# Designing a minibinder against a c-type cytochrome

The surface this binder covers, on a c-type cytochrome from Alloalcanivorax marinus, is a mix of helix and loop. It offers a hydrophobic patch, a glycine-rich stretch with exposed backbone, and several acidic side chains. The binder has 91 residues and meets it mainly with its second and third helices.

Target sequence: MARALPDTLPALTADADTLDRGRDLYNDNCGICHGFSALGGGVVPDLRYLDEQGHQAFPAIVAGLYADKGMPSFAGDLSLEQVKAIHKYLIKRTGDLRRELQSAP

Starting binder: SEAERILRILQALAAREGLSPIVRRPVEAAIRMLERVKRTVSSPELIQVILEAMAFNVRRVLHEHGELAIRPGESPLEFFRRLAREMAERQ

Modelled complex:
């Protein structure tokens, strides 16, 4: 079964500076495992396919909700504002992928 | 441990003068992640998954920027040893 992008995404309300900061924070902290620029394809989840529960739980996941599954906690390393910027970047990346897939011939 | 050996390799690589920023950035990200893993993950099996993910992503980004050839069948330790060797040869 082909992997489907989520039908709905959280609203993306972020200016360009916030998205730039989120991209840099993602690449510095998350990309080493989840793929730089959120490209996925490795042995861990592609975050462009984060589902509704994942979006709702995103701060908790970054804070260690799945530490027992191998997703290290970033509590104490990233502020809430930094986590929100990363999250907005990931929402943008899902949107980018959706548009790419919709424009394929 | 394999994680400790990889960390030592990455630290030595990051200490080199003249390391390309394209190589330095993922190397430093890998160092930060291994330090975090040491503090927060105790399962050897989960640590190995993290090492595999790190090697995969560093290999991909460096290959995409023309810094490193793909070589199939490398363990994480073998990959990071090769990376260090190839960077040393460029100086």
């Amino acid at each position: 079964m082909a992997r489907a992008l989520p039908d709905t995404l959280p609203a993306l309300t972020a200016d360009a500076d916030t998205l730039d900061r989120g991209r840099d924070l993602y690449n510095d902290n998350c990309g080493i495992c989840h793929g730089f620029s959120a490209l996925g394809g490795g042995v861990v989840p592609d975050l462009r396919y984060l589902d509704e529960q994942g979006h709702q739980a995103f701060p908790a996941i970054v804070a260690g909700l799945y530490a027992d599954k191998g997703m290290p906690s970033f509590a104490g390393d990233l502020s809430l504002e930094q986590v929100k910027a990363i999250h907005k970047y990931l929402i943008k990346r899902t949107g980018d992928l959706r548009r790419e897939l919709q424009s394929a011939p | 441990s394999e994680a400790e050996r990889i960390l030592r390799i990455l630290q030595a690589l990051a200490a080199r003068e003249g390391l390309s920023p394209i190589v330095r950035r993922p190397v430093e990200a890998a160092i930060r992640m291994l330090e975090r893993v040491k503090r927060t993950v105790s399962s050897p099996e989960l640590i190995q998954v993290i090492l595999e993910a790190m090697a995969f992503n560093v290999r991909r980004v460096l290959h995409e920027h023309g810094e490193l050839a793909i070589r199939p069948g490398e363990s994480p330790l073998e990959f990071f040893r090769r990376l260090a060797r190839e960077m040393a040869e460029r100086q």

The structures here are computed, and every effect on binding is a model's judgment of the interface, never a measurement. All mutations are in the binder, and each variant is built on and compared with the baseline, the best design up to that point.

Variant 1. Are Ala53 to Asp and Phe56 to Met bad news for binding? Prediction: yes, very bad news. In helix 3, Ala53 rests on target Cys33, whereas Asp hydrogen-bonds to the backbone of target Val43 and Val44. Met still lies on target Gly41 and Gly42, but binder Arg39 loses its salt bridge to target Asp77. The new bonds may not repay the cost of burying a charge and removing a flat ring.

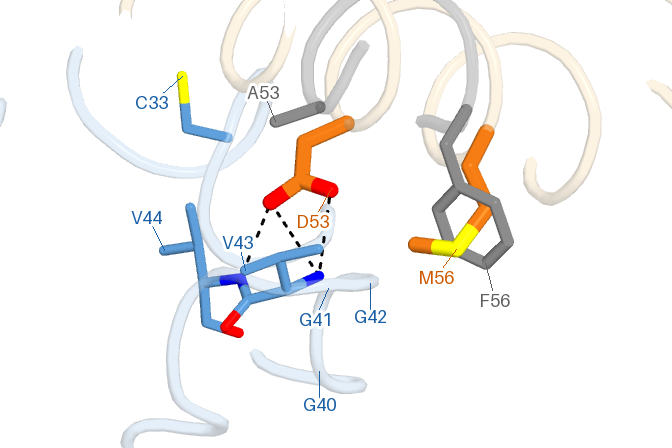
Ala53 to Asp and Phe56 to Met near target Cys33 and Gly40 to Val44, with old side chains gray, new ones orange and target residues blue. These views use one predicted model apiece and draw its polar contacts as dashes; a bond that most other predictions lack is treated as absent in the text.

Variant 2. With Phe56 to Asn and Asn57 to Thr, is binding tightened or loosened? Prediction: loosened a great deal. Asn56 trades ring packing for a hydrogen bond to target Gly41 and contact with Val43. The original Asn57 bonds to the target backbone at both Ile32 and Cys33, while Thr keeps only the first. Binder Arg25 also loses its salt bridges, so several losses could contribute.

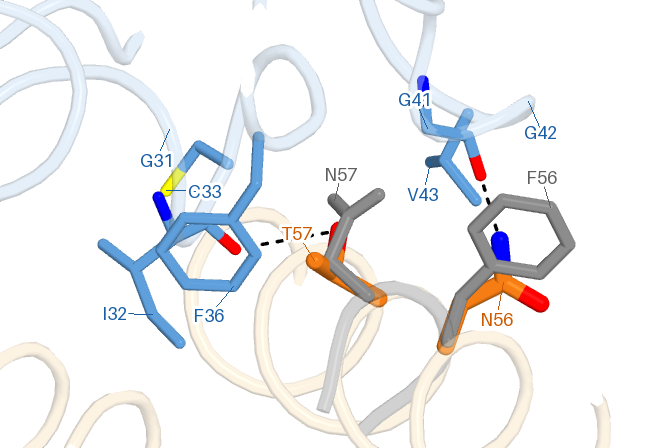
Phe56 to Asn and Asn57 to Thr beside target Ile32, Cys33, Phe36, Gly41 and Val43.

Variant 3. Is the variant with Pro26 to Gly and His63 to Arg better, worse or the same as the baseline? Prediction: much worse. Pro26, in helix 2, sits against target Phe36, which Gly hardly reaches, and binder Asn57 loses that ring too. Neither residue at 63 makes a lasting contact. Swapping rigid proline for flexible glycine plausibly loosens this corner.

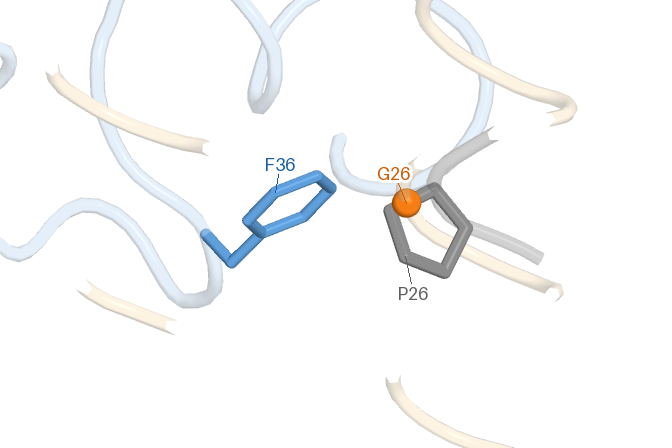
Pro26 to Gly beside target Phe36.

Variant 4. What is the binding outcome of Arg25 to Tyr and Arg60 to His? Prediction: a reduction. Tyr gives up salt bridges to target Asp24 and Asp28 for hydrogen bonds to Asn27 and Asp28 and packing on Phe36. Arg60 reaches from helix 3 to the backbone of target Gly40, a bond the shorter His fails to make. Either loss could matter.

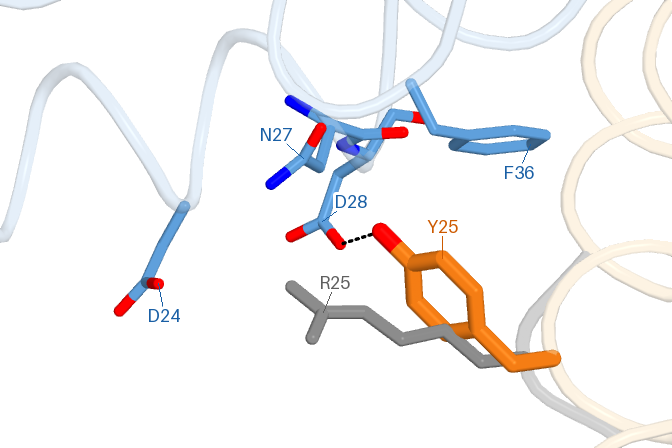
Arg25 to Tyr near target Asp24, Asn27, Asp28 and Phe36.

Variant 5. What verdict goes to Pro26 to Leu and Arg39 to Gln? Prediction: unfavorable; binding goes down. Leu keeps the contact with target Phe36, but neutral Gln cannot replace the salt bridge from Arg39, in helix 2, to target Asp77. That loss is a likely cause, though binder Arg25 also lets go of target Asp24.

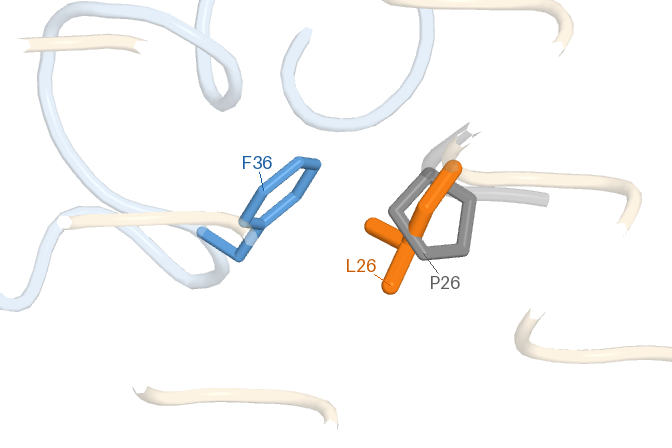
Pro26 to Leu beside target Phe36.

Variant 6. Do Ala53 to Thr and Phe56 to Ala spell trouble for binding? Prediction: yes, serious trouble. Thr keeps target Cys33 and adds Val44, but Ala56 leaves target Gly41 and Gly42 uncovered. Glycines expose flat backbone that an aromatic ring can lie on, and a methyl group is probably too small to substitute.

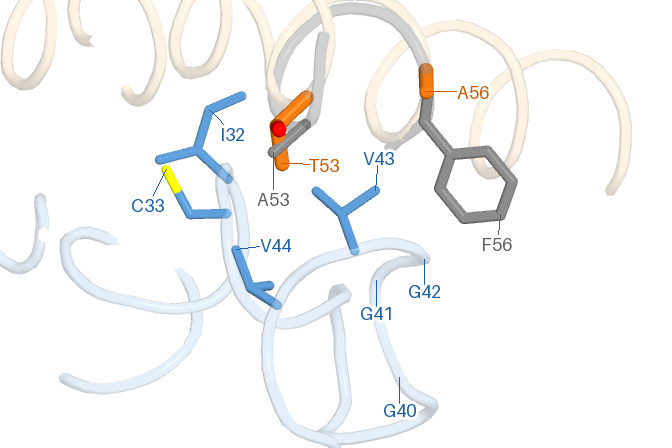
Ala53 to Thr and Phe56 to Ala near target Cys33, Gly41, Gly42 and Val44.

Variant 7. Do Arg36 to Met and Glu64 to Tyr tighten or loosen binding? Prediction: they loosen it sharply. Arg36 does two jobs in helix 2, packing against target Pro72 and Phe74 and pairing its charge with Asp77. Met does only the packing. Glu64 merely grazes target Leu39 and Tyr finds no stable contact, so the missing salt bridge is the likelier explanation.

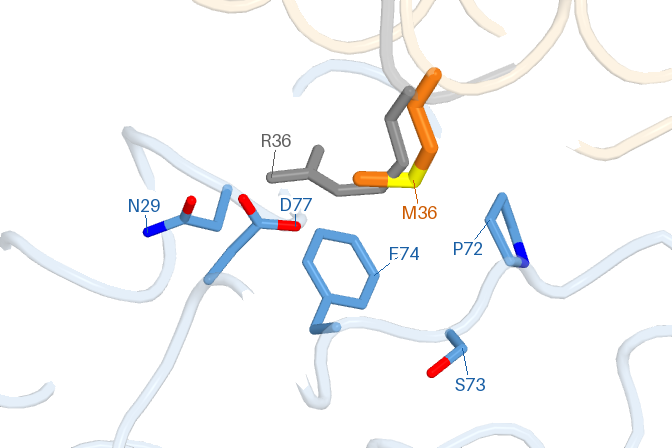
Arg36 to Met near target Pro72, Phe74 and Asp77.

Variant 8. How do Met54 to Gln and Phe56 to Leu compare with the baseline? Prediction: far worse. The model cannot place this variant on the target with confidence, so its contacts are unknown. In the baseline, Met54 lies on target Ile32 and Phe56 on the glycine pair. Making one polar and removing the other's ring may undermine two neighboring supports.

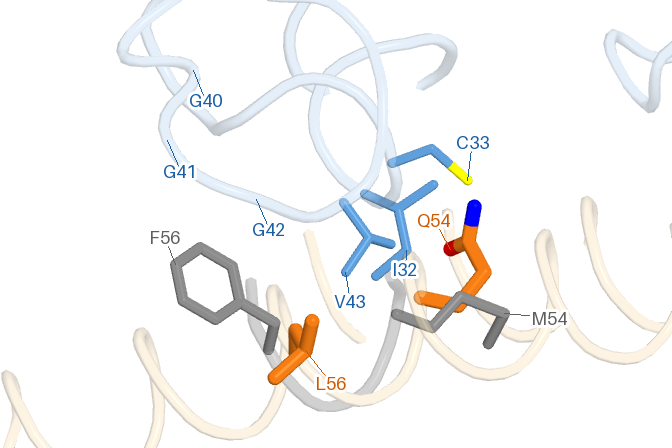
Met54 to Gln and Phe56 to Leu, laid onto the baseline's pose, near target Ile32, Gly41 and Gly42.

Variant 9. What happens to binding with Ala53 to Arg and Glu64 to Val? Prediction: a large reduction. Arg touches target Cys33 and Val44, but binder Phe56 loses target Gly42, while Val64 makes no lasting contact. A long, charged side chain at 53 may crowd a spot that alanine fits neatly.

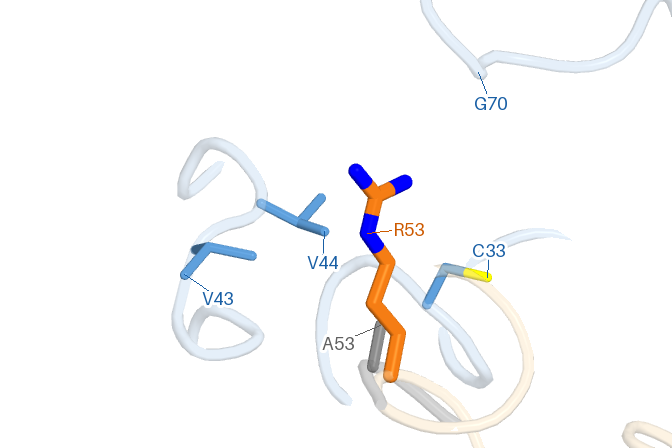
Ala53 to Arg near target Cys33, Val43 and Val44.

Variant 10. What is the verdict on Val61 to Glu and Glu64 to Leu? Prediction: favorable; binding goes up. Both sit in helix 3. Glu61 packs against target Phe36 as Val did, Leu64 only brushes target Leu39 as Glu did, and binder Ala53 loses contact with target Cys33. The contacts do not explain the gain. Both mutations carry forward into the new baseline.

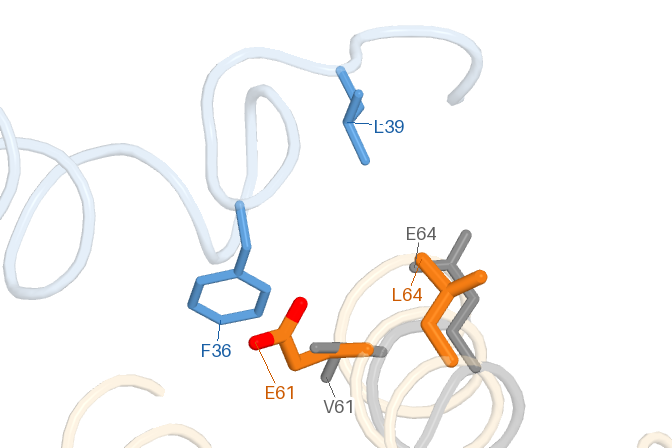
Val61 to Glu and Glu64 to Leu beside target Phe36 and Leu39.

Variant 11. Are Val41 to Ile and Leu46 to Asn bad news for binding? Prediction: no, good news. Val41, in the loop between helices 2 and 3, has no stable contact, but the slightly longer Ile reaches target Ala67, Gly70 and Pro72. Leu46 lies on target Lys69 and Gly70; Asn keeps Gly70 and hydrogen-bonds to the backbone of Asp68. Binder Ile50 also gains target Pro72, and Ala53 regains Cys33. The pair seems to seat this edge more snugly, and both join the baseline.

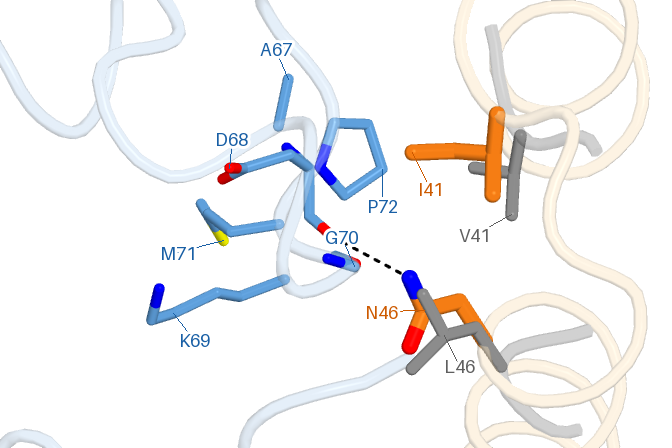
Val41 to Ile and Leu46 to Asn against target Ala67 to Pro72.

Variant 12. With Pro26 to Val and Val58 to Ala, is binding tightened or loosened? Prediction: seemingly neither. Val26 takes over the packing on target Phe36, suggesting that another compact hydrophobic residue can serve. Position 58, in helix 3, only skims target Ile32 and Phe36 either way. The baseline stays.

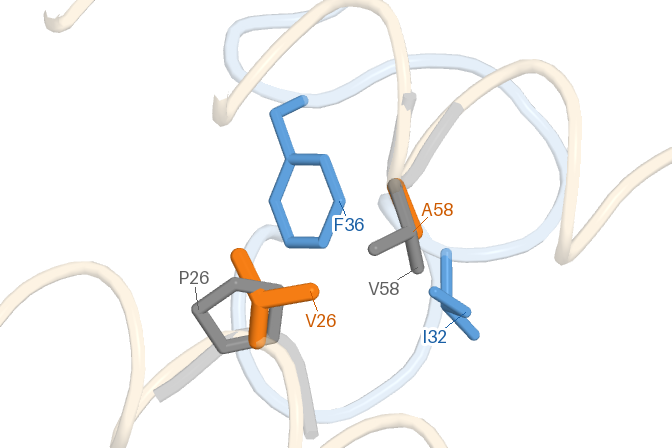
Pro26 to Val and Val58 to Ala near target Ile32 and Phe36.

Variant 13. Is the variant with Arg39 to Lys and Ala53 to Trp better, worse or the same? Prediction: much worse. Trp spreads over target Cys33, Val43, Val44 and Pro45, but binder Phe56 comes off both target glycines and binder Ile50 off target Pro72. The bulky ring probably props the surfaces apart. Lys, despite its charge, also fails to keep the salt bridge to target Asp77.

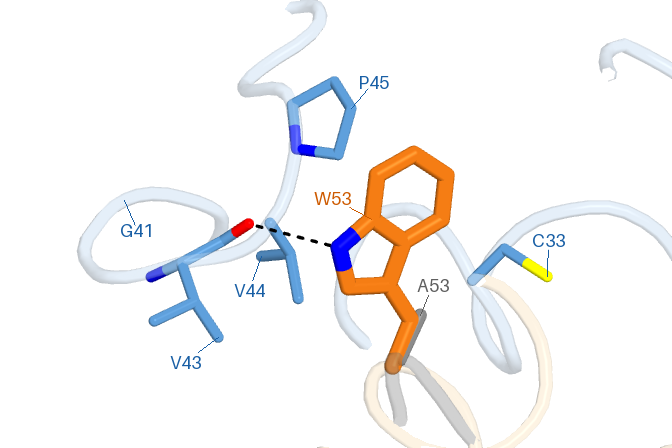
Ala53 to Trp near target Cys33, Gly41 and Val43 to Pro45.

Variant 14. What is the binding outcome of Ala15 to Gln and Ala88 to Ile? Prediction: no meaningful shift. These positions, in helices 1 and 4, make no lasting contact with the target before or after, which fits the flat result. Neither mutation is kept.

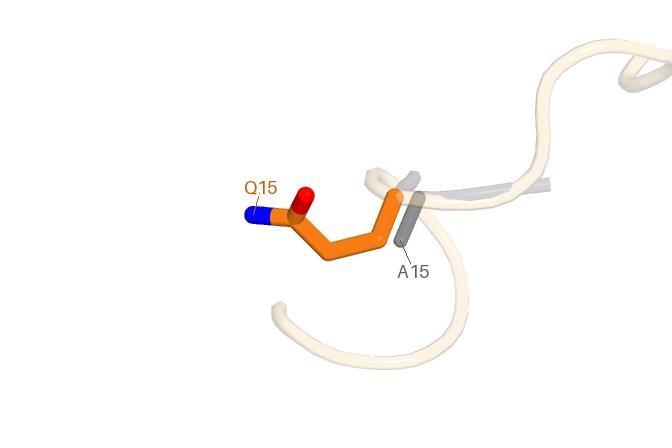
Ala15 to Gln, with no target residue close enough to draw.

Variant 15. What verdict goes to Arg36 to Tyr and Arg60 to Met? Prediction: very unfavorable; binding drops steeply. Tyr hydrogen-bonds to target Asn29 and touches Phe74 and Asp77, but gives up Pro72 and the salt bridge. Met cannot donate the hydrogen bond Arg60 makes to target Gly40. Both losses echo earlier replacements of these arginines, suggesting that their charged tips matter.

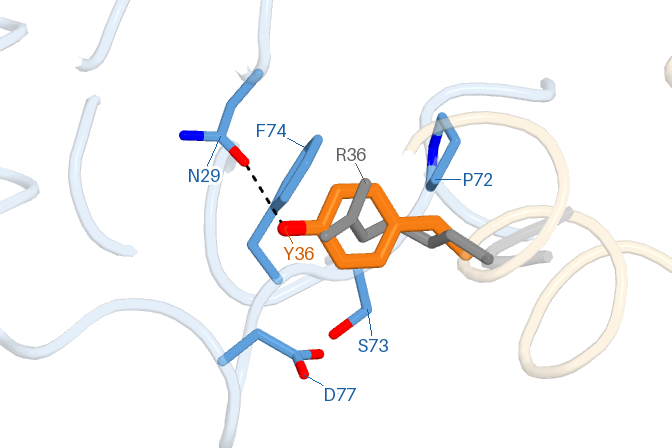
Arg36 to Tyr near target Asn29, Pro72, Phe74 and Asp77.

Variant 16. Would Pro26 to Val and Ser42 to Arg be bad news for binding? Prediction: no, neither good nor bad. Val again preserves the contact with target Phe36. Loop position 42 has no stable partner as Ser or Arg, so the added charge apparently goes unused. The baseline is unchanged.

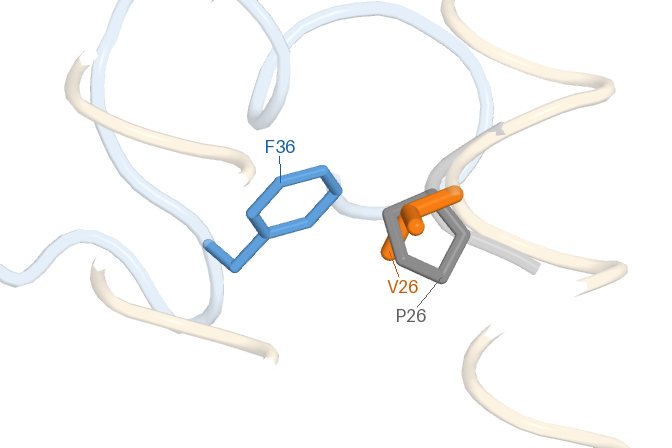
Pro26 to Val beside target Phe36.

Variant 17. Do Ala55 to Lys and Glu89 to Ala tighten or loosen binding? Prediction: neither, by the look of it. Position 55 lies between two contact residues in helix 3, yet neither Ala nor Lys engages the target, presumably because the helix turns it away. Position 89, in helix 4, is also out of contact. Neither is kept.

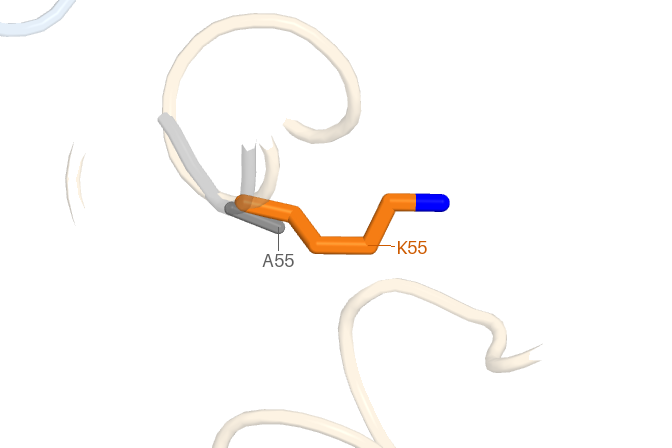
Ala55 to Lys, with no target residue near enough to show.

Variant 18. Where do Ala15 to Gln and Thr40 to Asp stand against the baseline? Prediction: about the same. Gln15 stays clear of the target. Thr40, in helix 2, grazes target Pro72 and Ser73, whereas Asp hydrogen-bonds to the Ser73 backbone, as binder Arg39 now does too. But binder Arg36 and Ile50 lose target Pro72, so gains and losses may cancel. The baseline holds.

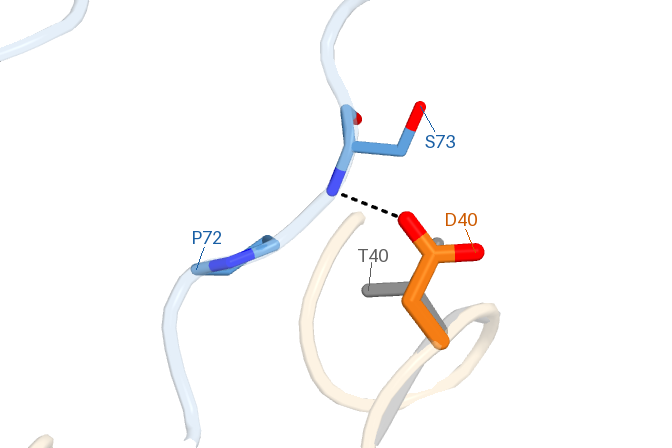
Thr40 to Asp beside target Pro72 and Ser73.

Variant 19. What do Arg25 to Gln and Ala30 to Gly do to binding? Prediction: no meaningful change. Arg25 has no stable contact in this baseline, so there is little to lose, and Gln adds a hydrogen bond to the backbone of target Asn27. Gly30 gives up most of Ala's packing on target Ile32 in what may be an even trade. Neither is kept.

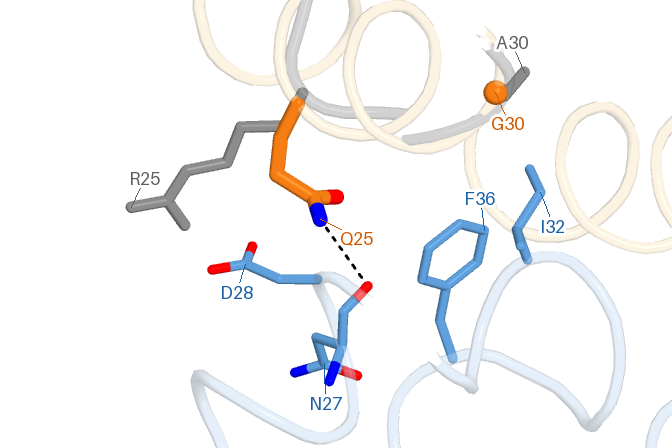
Arg25 to Gln and Ala30 to Gly near target Asn27, Asp28, Ile32 and Phe36.

The best design overall is variant 11, which carries Val41 to Ile, Leu46 to Asn, Val61 to Glu and Glu64 to Leu. It is predicted to bind far better than the starting design, with a confidently modelled interface.

Final binder: SEAERILRILQALAAREGLSPIVRRPVEAAIRMLERVKRTISSPENIQVILEAMAFNVRRELHLHGELAIRPGESPLEFFRRLAREMAERQ

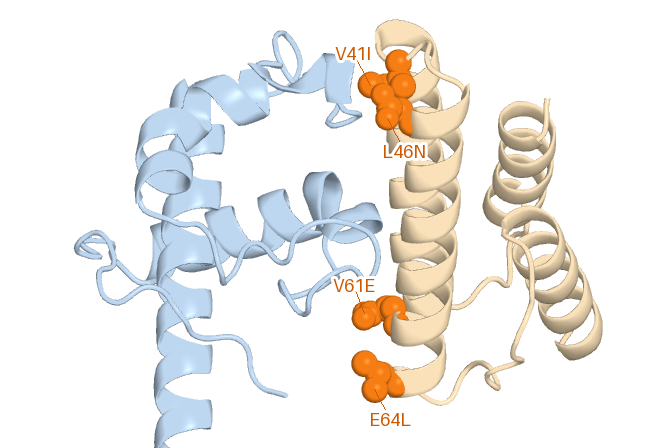
The final complex, with the target pale blue, the binder pale orange and side chains that differ from the start as orange spheres.

So what does this target want? Mutations came in pairs, so each position's role is an inference. At the center, the predictions favor hydrophobic cover for target Ile32 and Cys33 from binder Met33 and Met54, a small Ala53, and Asn57 bonding to the target backbone. They favor a flat Phe56 over target Gly41 and Gly42, and Pro or Val at 26 against target Phe36.

Around that center, they favor binder Arg36 and Arg39 at target Asp77 and Arg60 at target Gly40, while binder Arg32 pairs with target Asp28. They also favor hydrophobic Ile41 together with polar Asn46 along target Ala67 to Pro72, and Glu61 together with Leu64, for reasons that remain unclear.

The changes to avoid, going by the predictions, are enlarging Ala53, replacing the ring of Phe56, and swapping out Arg36, Arg39 or Arg60. Every variant that does so is predicted to bind worse, even when the new side chain makes extra contacts of its own.